Side-chain replacements in an antibody Fv against a Pseudomonas EthD family reductase

Target, the EthD family reductase (residues unprefixed): MYQIIVLYGVPTDSEAFDQYYKDVHIPLVQKMPHLKSFSVSEGPITIIGGGGPYYRIALLGYEDLKSLEDSQYSSEGMKASMDAANFATGGMTALVMEVKDSLQ

Starting Fv (heavy chain H:, light chain L:, each numbered sequentially): VH: EVQLVESGAEVKKPGSSVKVSCKASGDTSEHKYISWVRQAPGQGLEWMGGIIINLDLANYAQKFQGRVTITADESTSTAYMELSSLRSEDTAVYYCARAELIKPPYGLFYLVMDVWGQGTTVTVSS VL: QSALTQPASVSGSLGQSVTISCTGSSSDIGSNQYFSWYQQHPGKAPNLMIYDTNRASGVSNRFSGSKSGNTASLTISGLQAEDEADYYCSSVSSTELYVFGGGTKLTVL

Predicted structure:
């Protein structure tokens, strides 16, 4: 399983960020093909150590790397990726990784 | 072959608006991104924003958020940049450029401005 | 302020080589980030020379691009009088879809 993790820094206007993210950005991401899961952080993010501060974190899950690539390079994926420039005034970092269930 | 033709030079008064057009021809790319870049006299290049014409999705540099509006007409392959509340500091050459979107295996796409318009001179004077 | 730092000017003699640097912050520029280079002659629109480390179509093999860490480099070998121009690097930053460096004026001696 592959994930994209998107880390948003503190925006210049948090109310504008929240409204745009909910009303415009989330619907764009929901249209992306091959998406197996889509989770968004709720409320303040506590930093236990290092890094940050972060205002919002999103997790996009895919079955495999090909599904991730096909999604990211689709018209819907390009639209969602480009849309970040319209609200992410505090910056954005995107990470891609393979994940495995380690509780087994 | 891609060609970009911009509208003619403008002389404007402070407080007014200007709208520059950029007609693209011959662009067969999947995503037709037109970028706007300005250059004040004796200064460097400054990215203002751009638009994916066929998706009608505009992006703005933070400096211009709220003053610039970028739109497109897909049927004519034309992008527009409107800058409002003009000041003397807005005197510049305004370029449009077609950007190819490079799709790396991971991470952020990036823009490569491979075709440029001739530039539109906008002069803001009282 | 540009997020990409270039020297204001560089110079070289005819037939020599010069290198123009472009340095970003480590948070904005890394091994997975892509740089482009543009040449601009006075009164003319910019012209794409290098995207990442590849030459744009029609660009002389005297121009080459490289990168290491958060620094991109444009190298021009066999300098000619026509190479005298302004050179801009560009990249994405964490807060902007696109940024230009401040530009470097190349003088050919």
């Amino acid at each position: 399983m592959y994930q994209i993790i998107v880390l948003y820094g503190v925006p210049t206007d948090s109310e504008a960020f929240d409204q745009y993210y909910k009303d415009v950005h989330i619907p764009l991401v929901q249209k992306m093909p091959h998406l197996k899961s889509f989770s968004v952080s709720e409320g303040p993010i506590t930093i236990i150590g290092g890094g940050g501060p972060y205002y919002r974190i999103a997790l996009l899950g895919y079955e495999d790397l090909k599904s991730l690539e096909d999604s990211q390079y689709s018209s819907e994926g390009m639209k969602a990726s480009m849309d970040a420039a319209n609200f992410a005034t505090g910056g954005m970092t995107a990470l891609v990784m393979e994940v495995k269930d380690s509780l087994q | 072959e891609v060609q970009l033709v911009e509208s003619g030079a403008e002389v404007k008064k402070p407080g007014s608006s200007v709208k520059v057009s950029c007609k693209a021809s011959g662009d067969t790319s999947e995503h037709k991104y037109i970028s706007w870049v300005r250059q004040a006299p004796g200064q460097g290049l400054e990215w203002m924003g751009g638009i994916i014409i066929n998706l009608d999705l505009a992006n703005y540099a933070q400096k211009f958020q709220g003053r610039v509006t970028i739109t497109a007409d897909e049927s004519t392959s034309t992008a527009y940049m409107e800058l409002s509340s003009l000041r003397s500091e807005d005197t510049a050459v305004y370029y449009c450029a077609r950007a190819e979107l490079i799709k790396p295996p991971y991470g952020l796409f990036y823009l490569v401005m491979d075709v440029w318009g001739q530039g539109t001179t906008v002069t803001v004077s009282s | 302020q540009s997020a990409l730092t270039q020297p204001a000017s560089v110079s070289g003699s005819l037939g020599q080589s010069v290198t123009i640097s472009c340095t970003g912050s480590s948070s904005d520029i890394g091994s997975n980030q892509y740089f482009s280079w543009y040449q601009q002659h006075p009164g003319k629109a910019p012209n794409l020379m290098i995207y990442d480390t590849n030459r744009a179509s029609g660009v002389s093999n005297r121009f080459s691009g490289s990168k290491s860490g958060n620094t991109a480099s444009l190298t021009i070998s066999g300098l000619q009088a026509e190479d005298e121009a302004d050179y801009y690097c560009s990249s994405v930053s964490s807060t902007e879809l696109y940024v230009f460096g401040g530009g470097t004026k190349l003088t050919v001696l």

All structures and outcomes here were predicted by computation, and none was measured in a laboratory.

1. Introduced into the starting design, the first baseline, H:Lys103Tyr, L:Ser94Val and L:Leu97Tyr produced a loss in predicted binding. Originally H:Lys103 lay against Tyr73, L:Leu97 lay against Met82, and L:Ser94 shared a backbone hydrogen bond with Met92. The variant could not be placed reliably on the target, so its contacts offered no explanation.

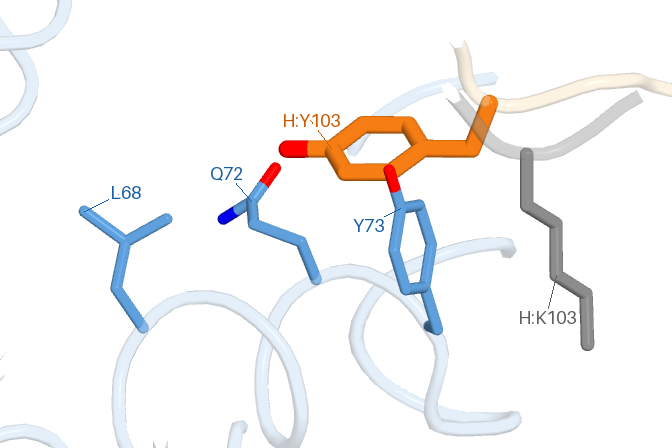
H:Lys103Tyr overlaid on the earlier pose, with the old side chain gray, the new one orange, and target Leu68, Gln72 and Tyr73 blue. Only one of the repeated predictions is pictured each time, with dashes for its possible hydrogen bonds; the discussion ignores those that don't recur across predictions.

2. Swapped into the baseline, H:Pro104Lys, L:Ser94Asn and L:Glu96Phe greatly boosted predicted binding. L:Glu96 had lacked a steady partner, whereas the phenylalanine rested on Ser81 and Met82, a plausible match of ring and nonpolar methionine. L:Asn94 hydrogen-bonded to the Met92 backbone, and the H:Lys104 backbone to Tyr73. The pose shifted, and the H:Tyr106 backbone gained a bond to Glu69. No single replacement could be credited, and all three were carried forward.

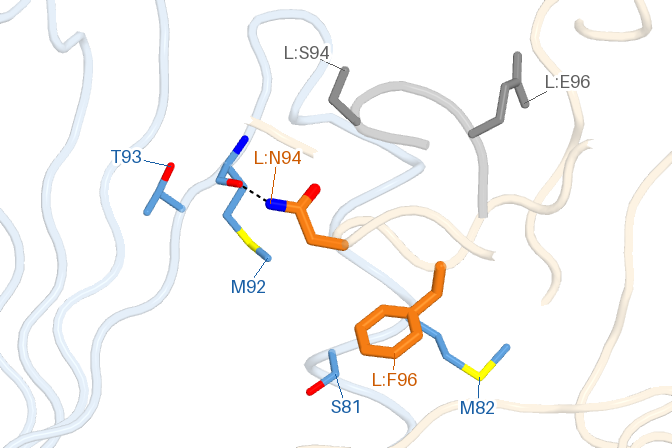
L:Ser94Asn and L:Glu96Phe near Ser81, Met82, Met92 and Thr93, with the old binder overlaid on the new pose.

3. With H:Leu55His and H:Gly107Ser, predicted affinity went down. H:His55 hydrogen-bonded to Ser75 but gave up the leucine's contacts with Lys79, while H:Ser107 lost the glycine's backbone bond to Tyr73. Either loss could have mattered, and the baseline stood.

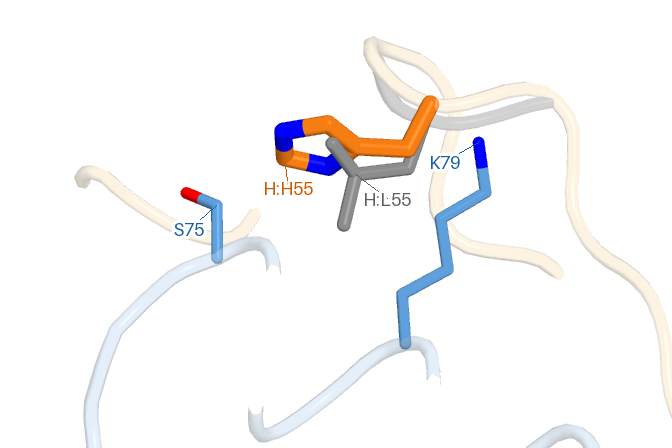
H:Leu55His beside Ser75 and Lys79.

4. The outcome of H:Tyr106Trp and H:Gly107Gln was a large loss in modelled binding. The tyrosine had lain against Leu65 and Val96 and bonded through its backbone to Glu69, but tryptophan only grazed Val96. H:Gln107 lost the bond to Tyr73. The bulkier pair seemed to unseat this part of CDR-H3.

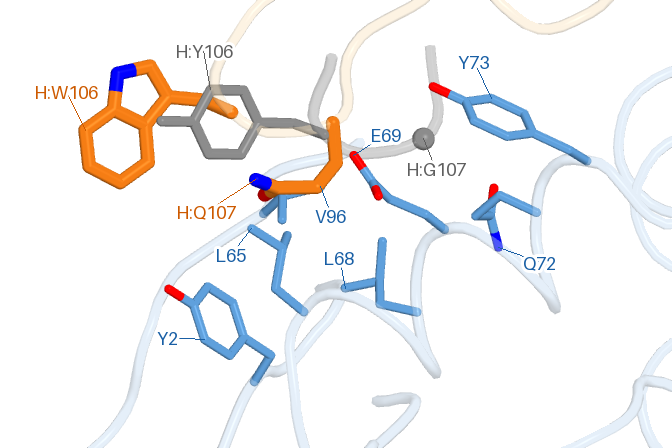
H:Tyr106Trp and H:Gly107Gln near Leu65, Glu69, Tyr73 and Val96.

5. Introduced together, H:Asn59Tyr and H:Leu108Arg produced a gain in predicted binding and entered the baseline. H:Tyr59 settled against Met82, which asparagine had only brushed, while H:Arg108 remained as marginal to Tyr73 as leucine had been. H:Ile52 left Met82, but L:Thr95 gained a backbone bond with Ala85 and contact with Gly91 and Met92, so the benefit may have been partly indirect.

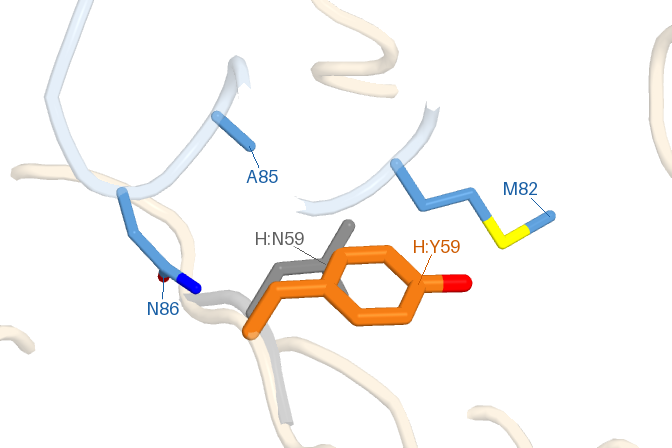
H:Asn59Tyr beside Met82, Ala85 and Asn86.

6. Swapped in, H:Tyr106His and L:Phe96Asp left predicted binding about the same and were not kept. Histidine, a smaller aromatic, retained the Leu65 contact and the backbone bond to Glu69. Aspartate let go of Ser81 and Met82. New backbone bonds from H:Gly107 to Gln72 and from H:Arg108 to Tyr73 may have compensated.

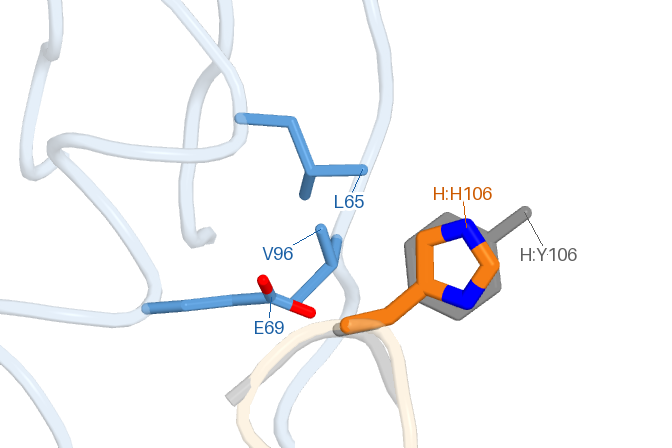
H:Tyr106His beside Leu65, Glu69 and Val96.

7. Predicted affinity fell with H:Lys104Leu and L:Asn94Trp. H:Leu104 kept the bond to Tyr73, which ran through its backbone. L:Trp94 lay against Met92 and Ala94 but lacked the asparagine's hydrogen bond, and L:Thr95 lost its bond with Ala85. Added nonpolar contact apparently did not repay these polar losses.

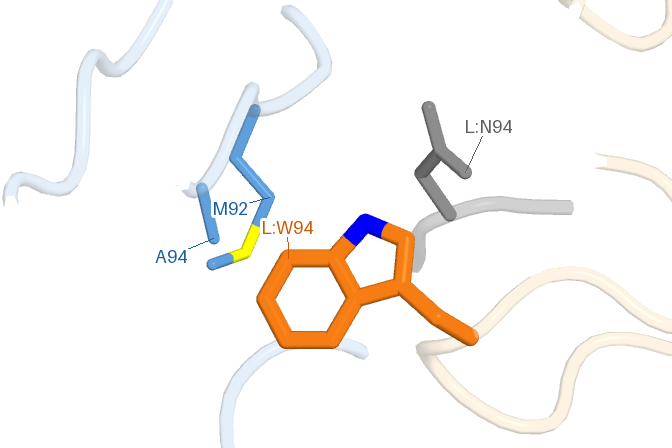
L:Asn94Trp near Met92 and Ala94, with the old binder overlaid on the new pose.

8. The outcome of H:Pro105Tyr and L:Leu97His was essentially no change in modelled binding. H:Tyr105, like the proline, only skimmed Glu69 and Tyr73. L:His97 stayed against Ala85 and added a hydrogen bond to its backbone, while L:Thr95 left Ala84. The baseline was retained.

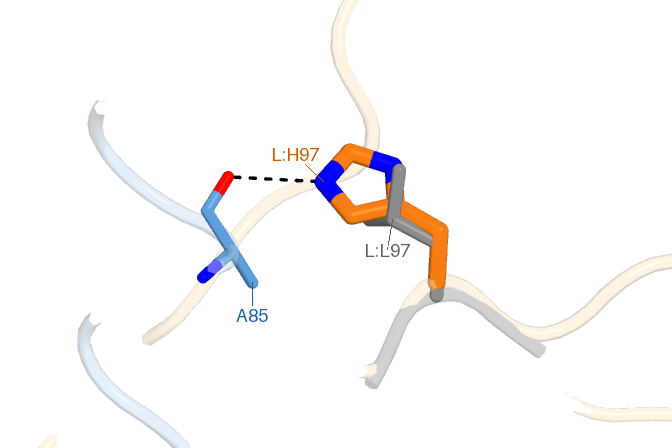
L:Leu97His beside Ala85.

9. Introduced into the baseline, H:Tyr59Asn, L:Asn94Arg and L:Phe96Met produced a loss in predicted binding. H:Asn59 still touched Met82, L:Arg94 bonded to Gln72 instead of the Met92 backbone, and L:Met96 kept Met82 while trading Ser81 for Met78. H:Phe109 and H:Leu111 both came away from Met82, suggesting a poorer fit around that side chain.

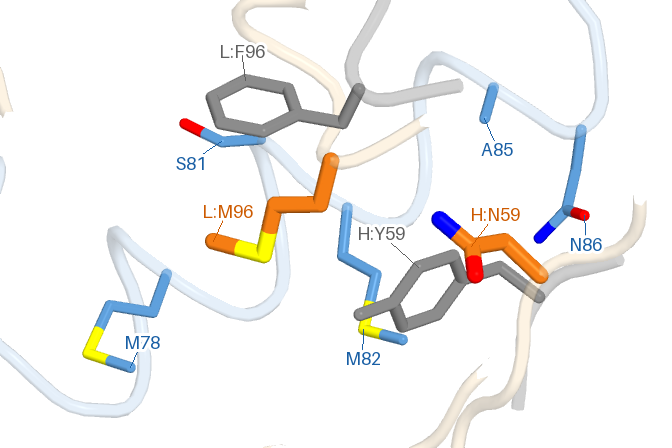
L:Phe96Met and H:Tyr59Asn near Met78, Ser81, Met82, Ala85 and Asn86.

10. Swapped in, H:Tyr59His, H:Lys103Ile and H:Gly107Phe severely impaired predicted binding. H:His59 still met Met82, and H:Ile103 still met Tyr73. H:Phe107 spread over Leu68, Glu69, Gln72, Tyr73 and Val96, but lost the glycine's backbone bond, and H:Tyr106 parted from Leu65 and Glu69. The new ring probably displaced its neighbour.

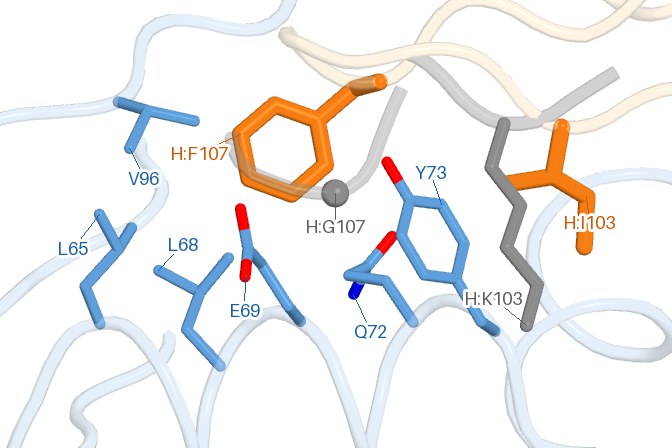
H:Gly107Phe and H:Lys103Ile near Leu68, Glu69, Gln72, Tyr73 and Val96.

11. With H:Glu30Gln, H:Tyr59Asn and H:Leu111Phe, predicted affinity went up, giving a new baseline. H:Gln30 stayed at the fringe of Ser75, and H:Asn59 only grazed Met82 and Ala85. H:Phe111 took over the leucine's contact with Met82, joined by H:Ile52 and H:Leu57. Better enclosure of the methionine may have helped, although no replacement was isolated. The tyrosine from round 5 was evidently dispensable here.

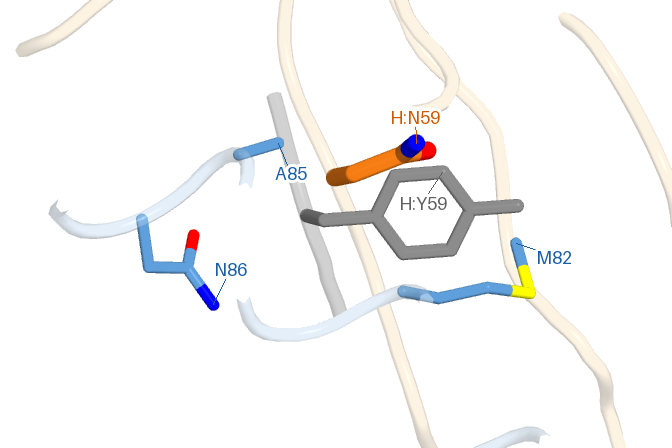
H:Tyr59Asn beside Met82, Ala85 and Asn86.

12. The outcome of H:Tyr106Leu and H:Gly107Lys was a large loss in modelled binding. Leucine scarcely reached Val96 and lost both Leu65 and the bond to Glu69. Lysine lay along Leu68, Glu69, Gln72 and Tyr73 without the glycine's backbone bond. As in round 10, wider contact with this helix did not rescue the variant.

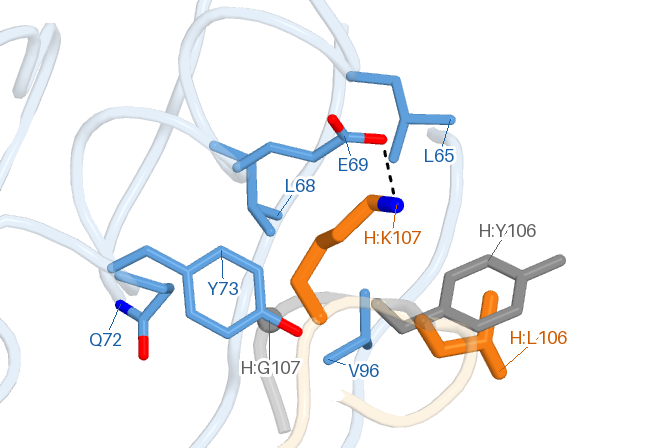
H:Gly107Lys and H:Tyr106Leu near Leu65, Glu69, Gln72, Tyr73 and Val96.

13. Introduced together, H:Tyr106Trp and H:Gly107Ala produced a large loss in predicted binding. Tryptophan touched Tyr2 and Val96 but not Leu65, and alanine touched Glu69 and Gln72. The backbone bonds of both positions disappeared. Even a methyl group may have been too much in place of glycine, though the tryptophan could also have been responsible.

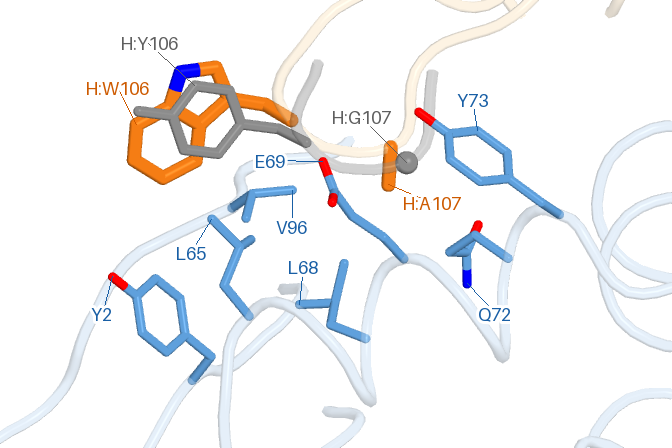
H:Tyr106Trp and H:Gly107Ala near Tyr2, Leu65, Glu69, Gln72 and Val96.

14. Swapped into the baseline, H:Lys103Leu and H:Gly107Asn sharply impaired predicted binding. Leucine kept the Tyr73 contact, and asparagine preserved the backbone bond to Tyr73 while adding a hydrogen bond to Gln72. However, H:Tyr106 lost its bond to Glu69. Holding Tyr73 was thus insufficient, although the contacts only partly explained so large a drop.

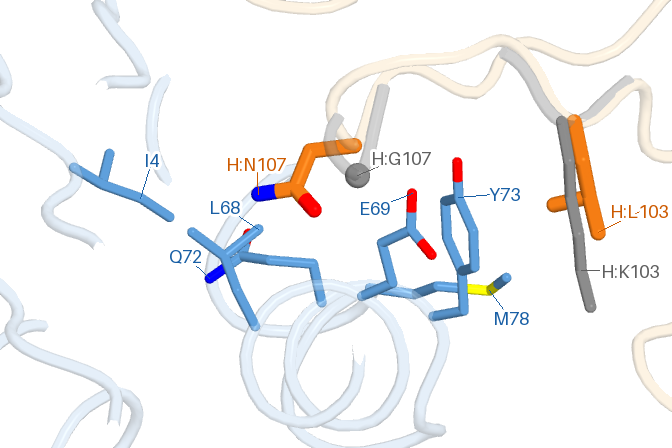
H:Gly107Asn and H:Lys103Leu near Leu68, Glu69, Gln72 and Tyr73.

15. Predicted affinity fell steeply with H:Ile52Tyr and H:Gly107Tyr. H:Tyr52 remained against Met82. H:Tyr107 lost the bond to Tyr73 and covered Leu65, Leu68, Glu69, Gln72 and Val96, while H:Tyr106 lost its hold on Leu65, Glu69 and Val96. The adjacent tyrosines appeared to compete for one surface.

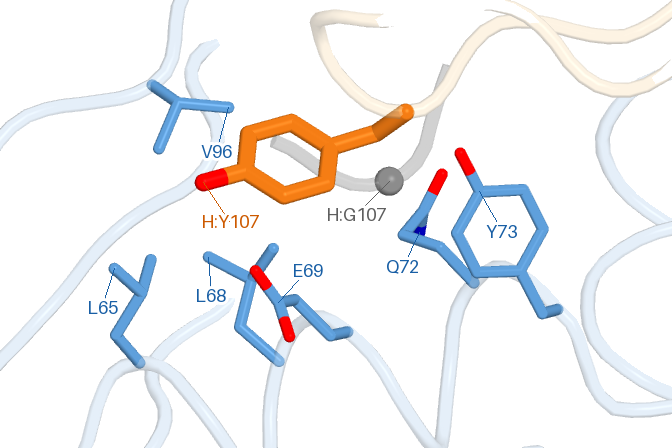
H:Gly107Tyr near Leu65, Leu68, Glu69, Gln72, Tyr73 and Val96.

16. The outcome of H:Leu55Gln, H:Lys103Ile and H:Tyr106Ile was a large loss in modelled binding. H:Gln55 stayed on Ser75, but H:Ile103 moved from Tyr73 to Glu69, and H:Ile106 found no stable partner. The pose shifted, and H:Lys104 and H:Gly107 lost their bonds to Tyr73, suggesting that the aromatic ring had helped anchor the loop.

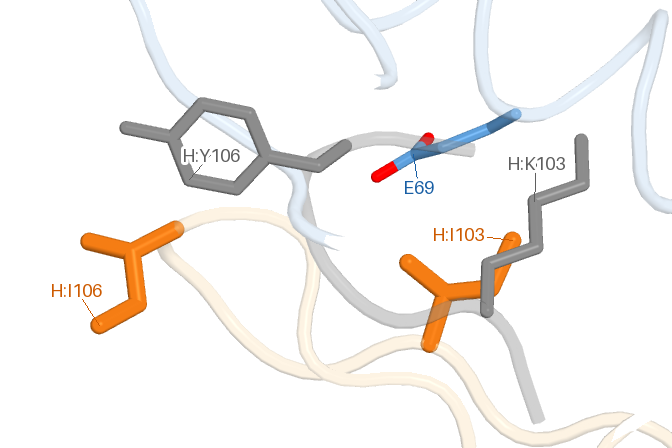
H:Tyr106Ile and H:Lys103Ile near Glu69, with the old binder overlaid on the new pose.

17. Introduced into the baseline, H:Ala58Thr and L:Phe96Glu produced a loss in predicted binding. H:Thr58, like alanine, hardly reached Asn86. Glutamate abandoned Ser81 and Met82, and L:Asn94 detached from Met92. Because aspartate had been tolerated in round 6, this wider loosening of CDR-L3 seemed a likelier cause than charge alone.

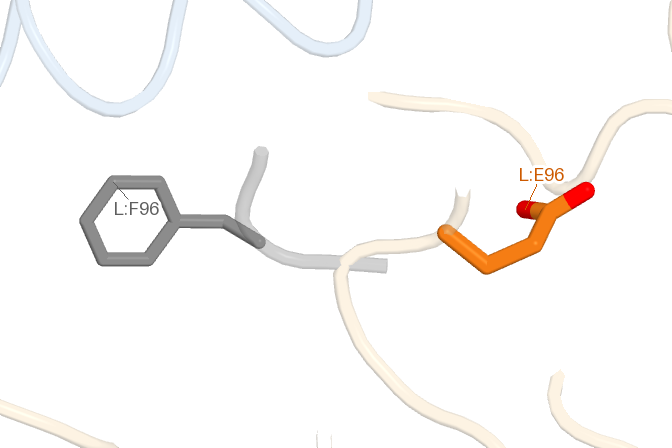
L:Phe96Glu, with the old binder overlaid on the new pose and no target residue near enough to draw.

18. Swapped in, H:Tyr106His, L:Ile29Asn and L:Phe96Leu did not appreciably alter predicted binding and were not kept. Histidine reproduced the tyrosine's contacts, and leucine those of the phenylalanine, as suited their similar chemistry. L:Asn29 lost Thr93, and H:Phe109 and H:Phe111 left Met82 as H:Asn59 moved against it, with no evident net cost.

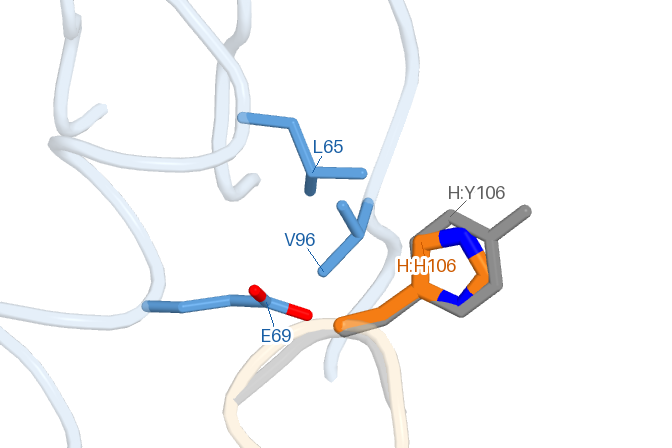
H:Tyr106His beside Leu65, Glu69 and Val96.

The best design was the baseline from round 11, predicted to bind far better than the start. It carried H:Glu30Gln, H:Pro104Lys, H:Leu108Arg, H:Leu111Phe, L:Ser94Asn and L:Glu96Phe.

Final Fv: VH: EVQLVESGAEVKKPGSSVKVSCKASGDTSQHKYISWVRQAPGQGLEWMGGIIINLDLANYAQKFQGRVTITADESTSTAYMELSSLRSEDTAVYYCARAELIKKPYGRFYFVMDVWGQGTTVTVSS VL: QSALTQPASVSGSLGQSVTISCTGSSSDIGSNQYFSWYQQHPGKAPNLMIYDTNRASGVSNRFSGSKSGNTASLTISGLQAEDEADYYCSSVSNTFLYVFGGGTKLTVL

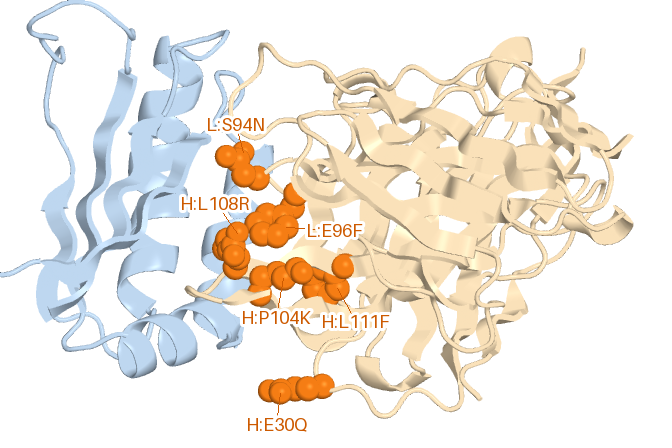
The final complex, with the target pale blue, the binder pale orange and the side chains that differ from the start as orange spheres.

The predictions favored a nonpolar and aromatic enclosure for the target's helical Met82, supplied by H:Tyr33, H:Ile52, H:Leu57, H:Phe109, H:Phe111 and L:Phe96, with H:Leu101 on nearby Met78. Leucine appeared an acceptable substitute for L:Phe96, whereas acidic side chains lost contact there, though not always at a net cost. At the Met92 strand, they favored the compact, hydrogen-bonding L:Asn94 over tryptophan or arginine.

In CDR-H3, the predictions favored tyrosine or histidine at H:106, against Leu65, and glycine at H:107, with backbone bonds from the loop to Glu69 and Tyr73. Every variant that replaced H:Gly107 or H:Lys103, or put tryptophan, leucine or isoleucine at H:106, fared worse, although none of these replacements was tested alone. The clearest thing to avoid was a side chain at H:107, however much new target surface it covered.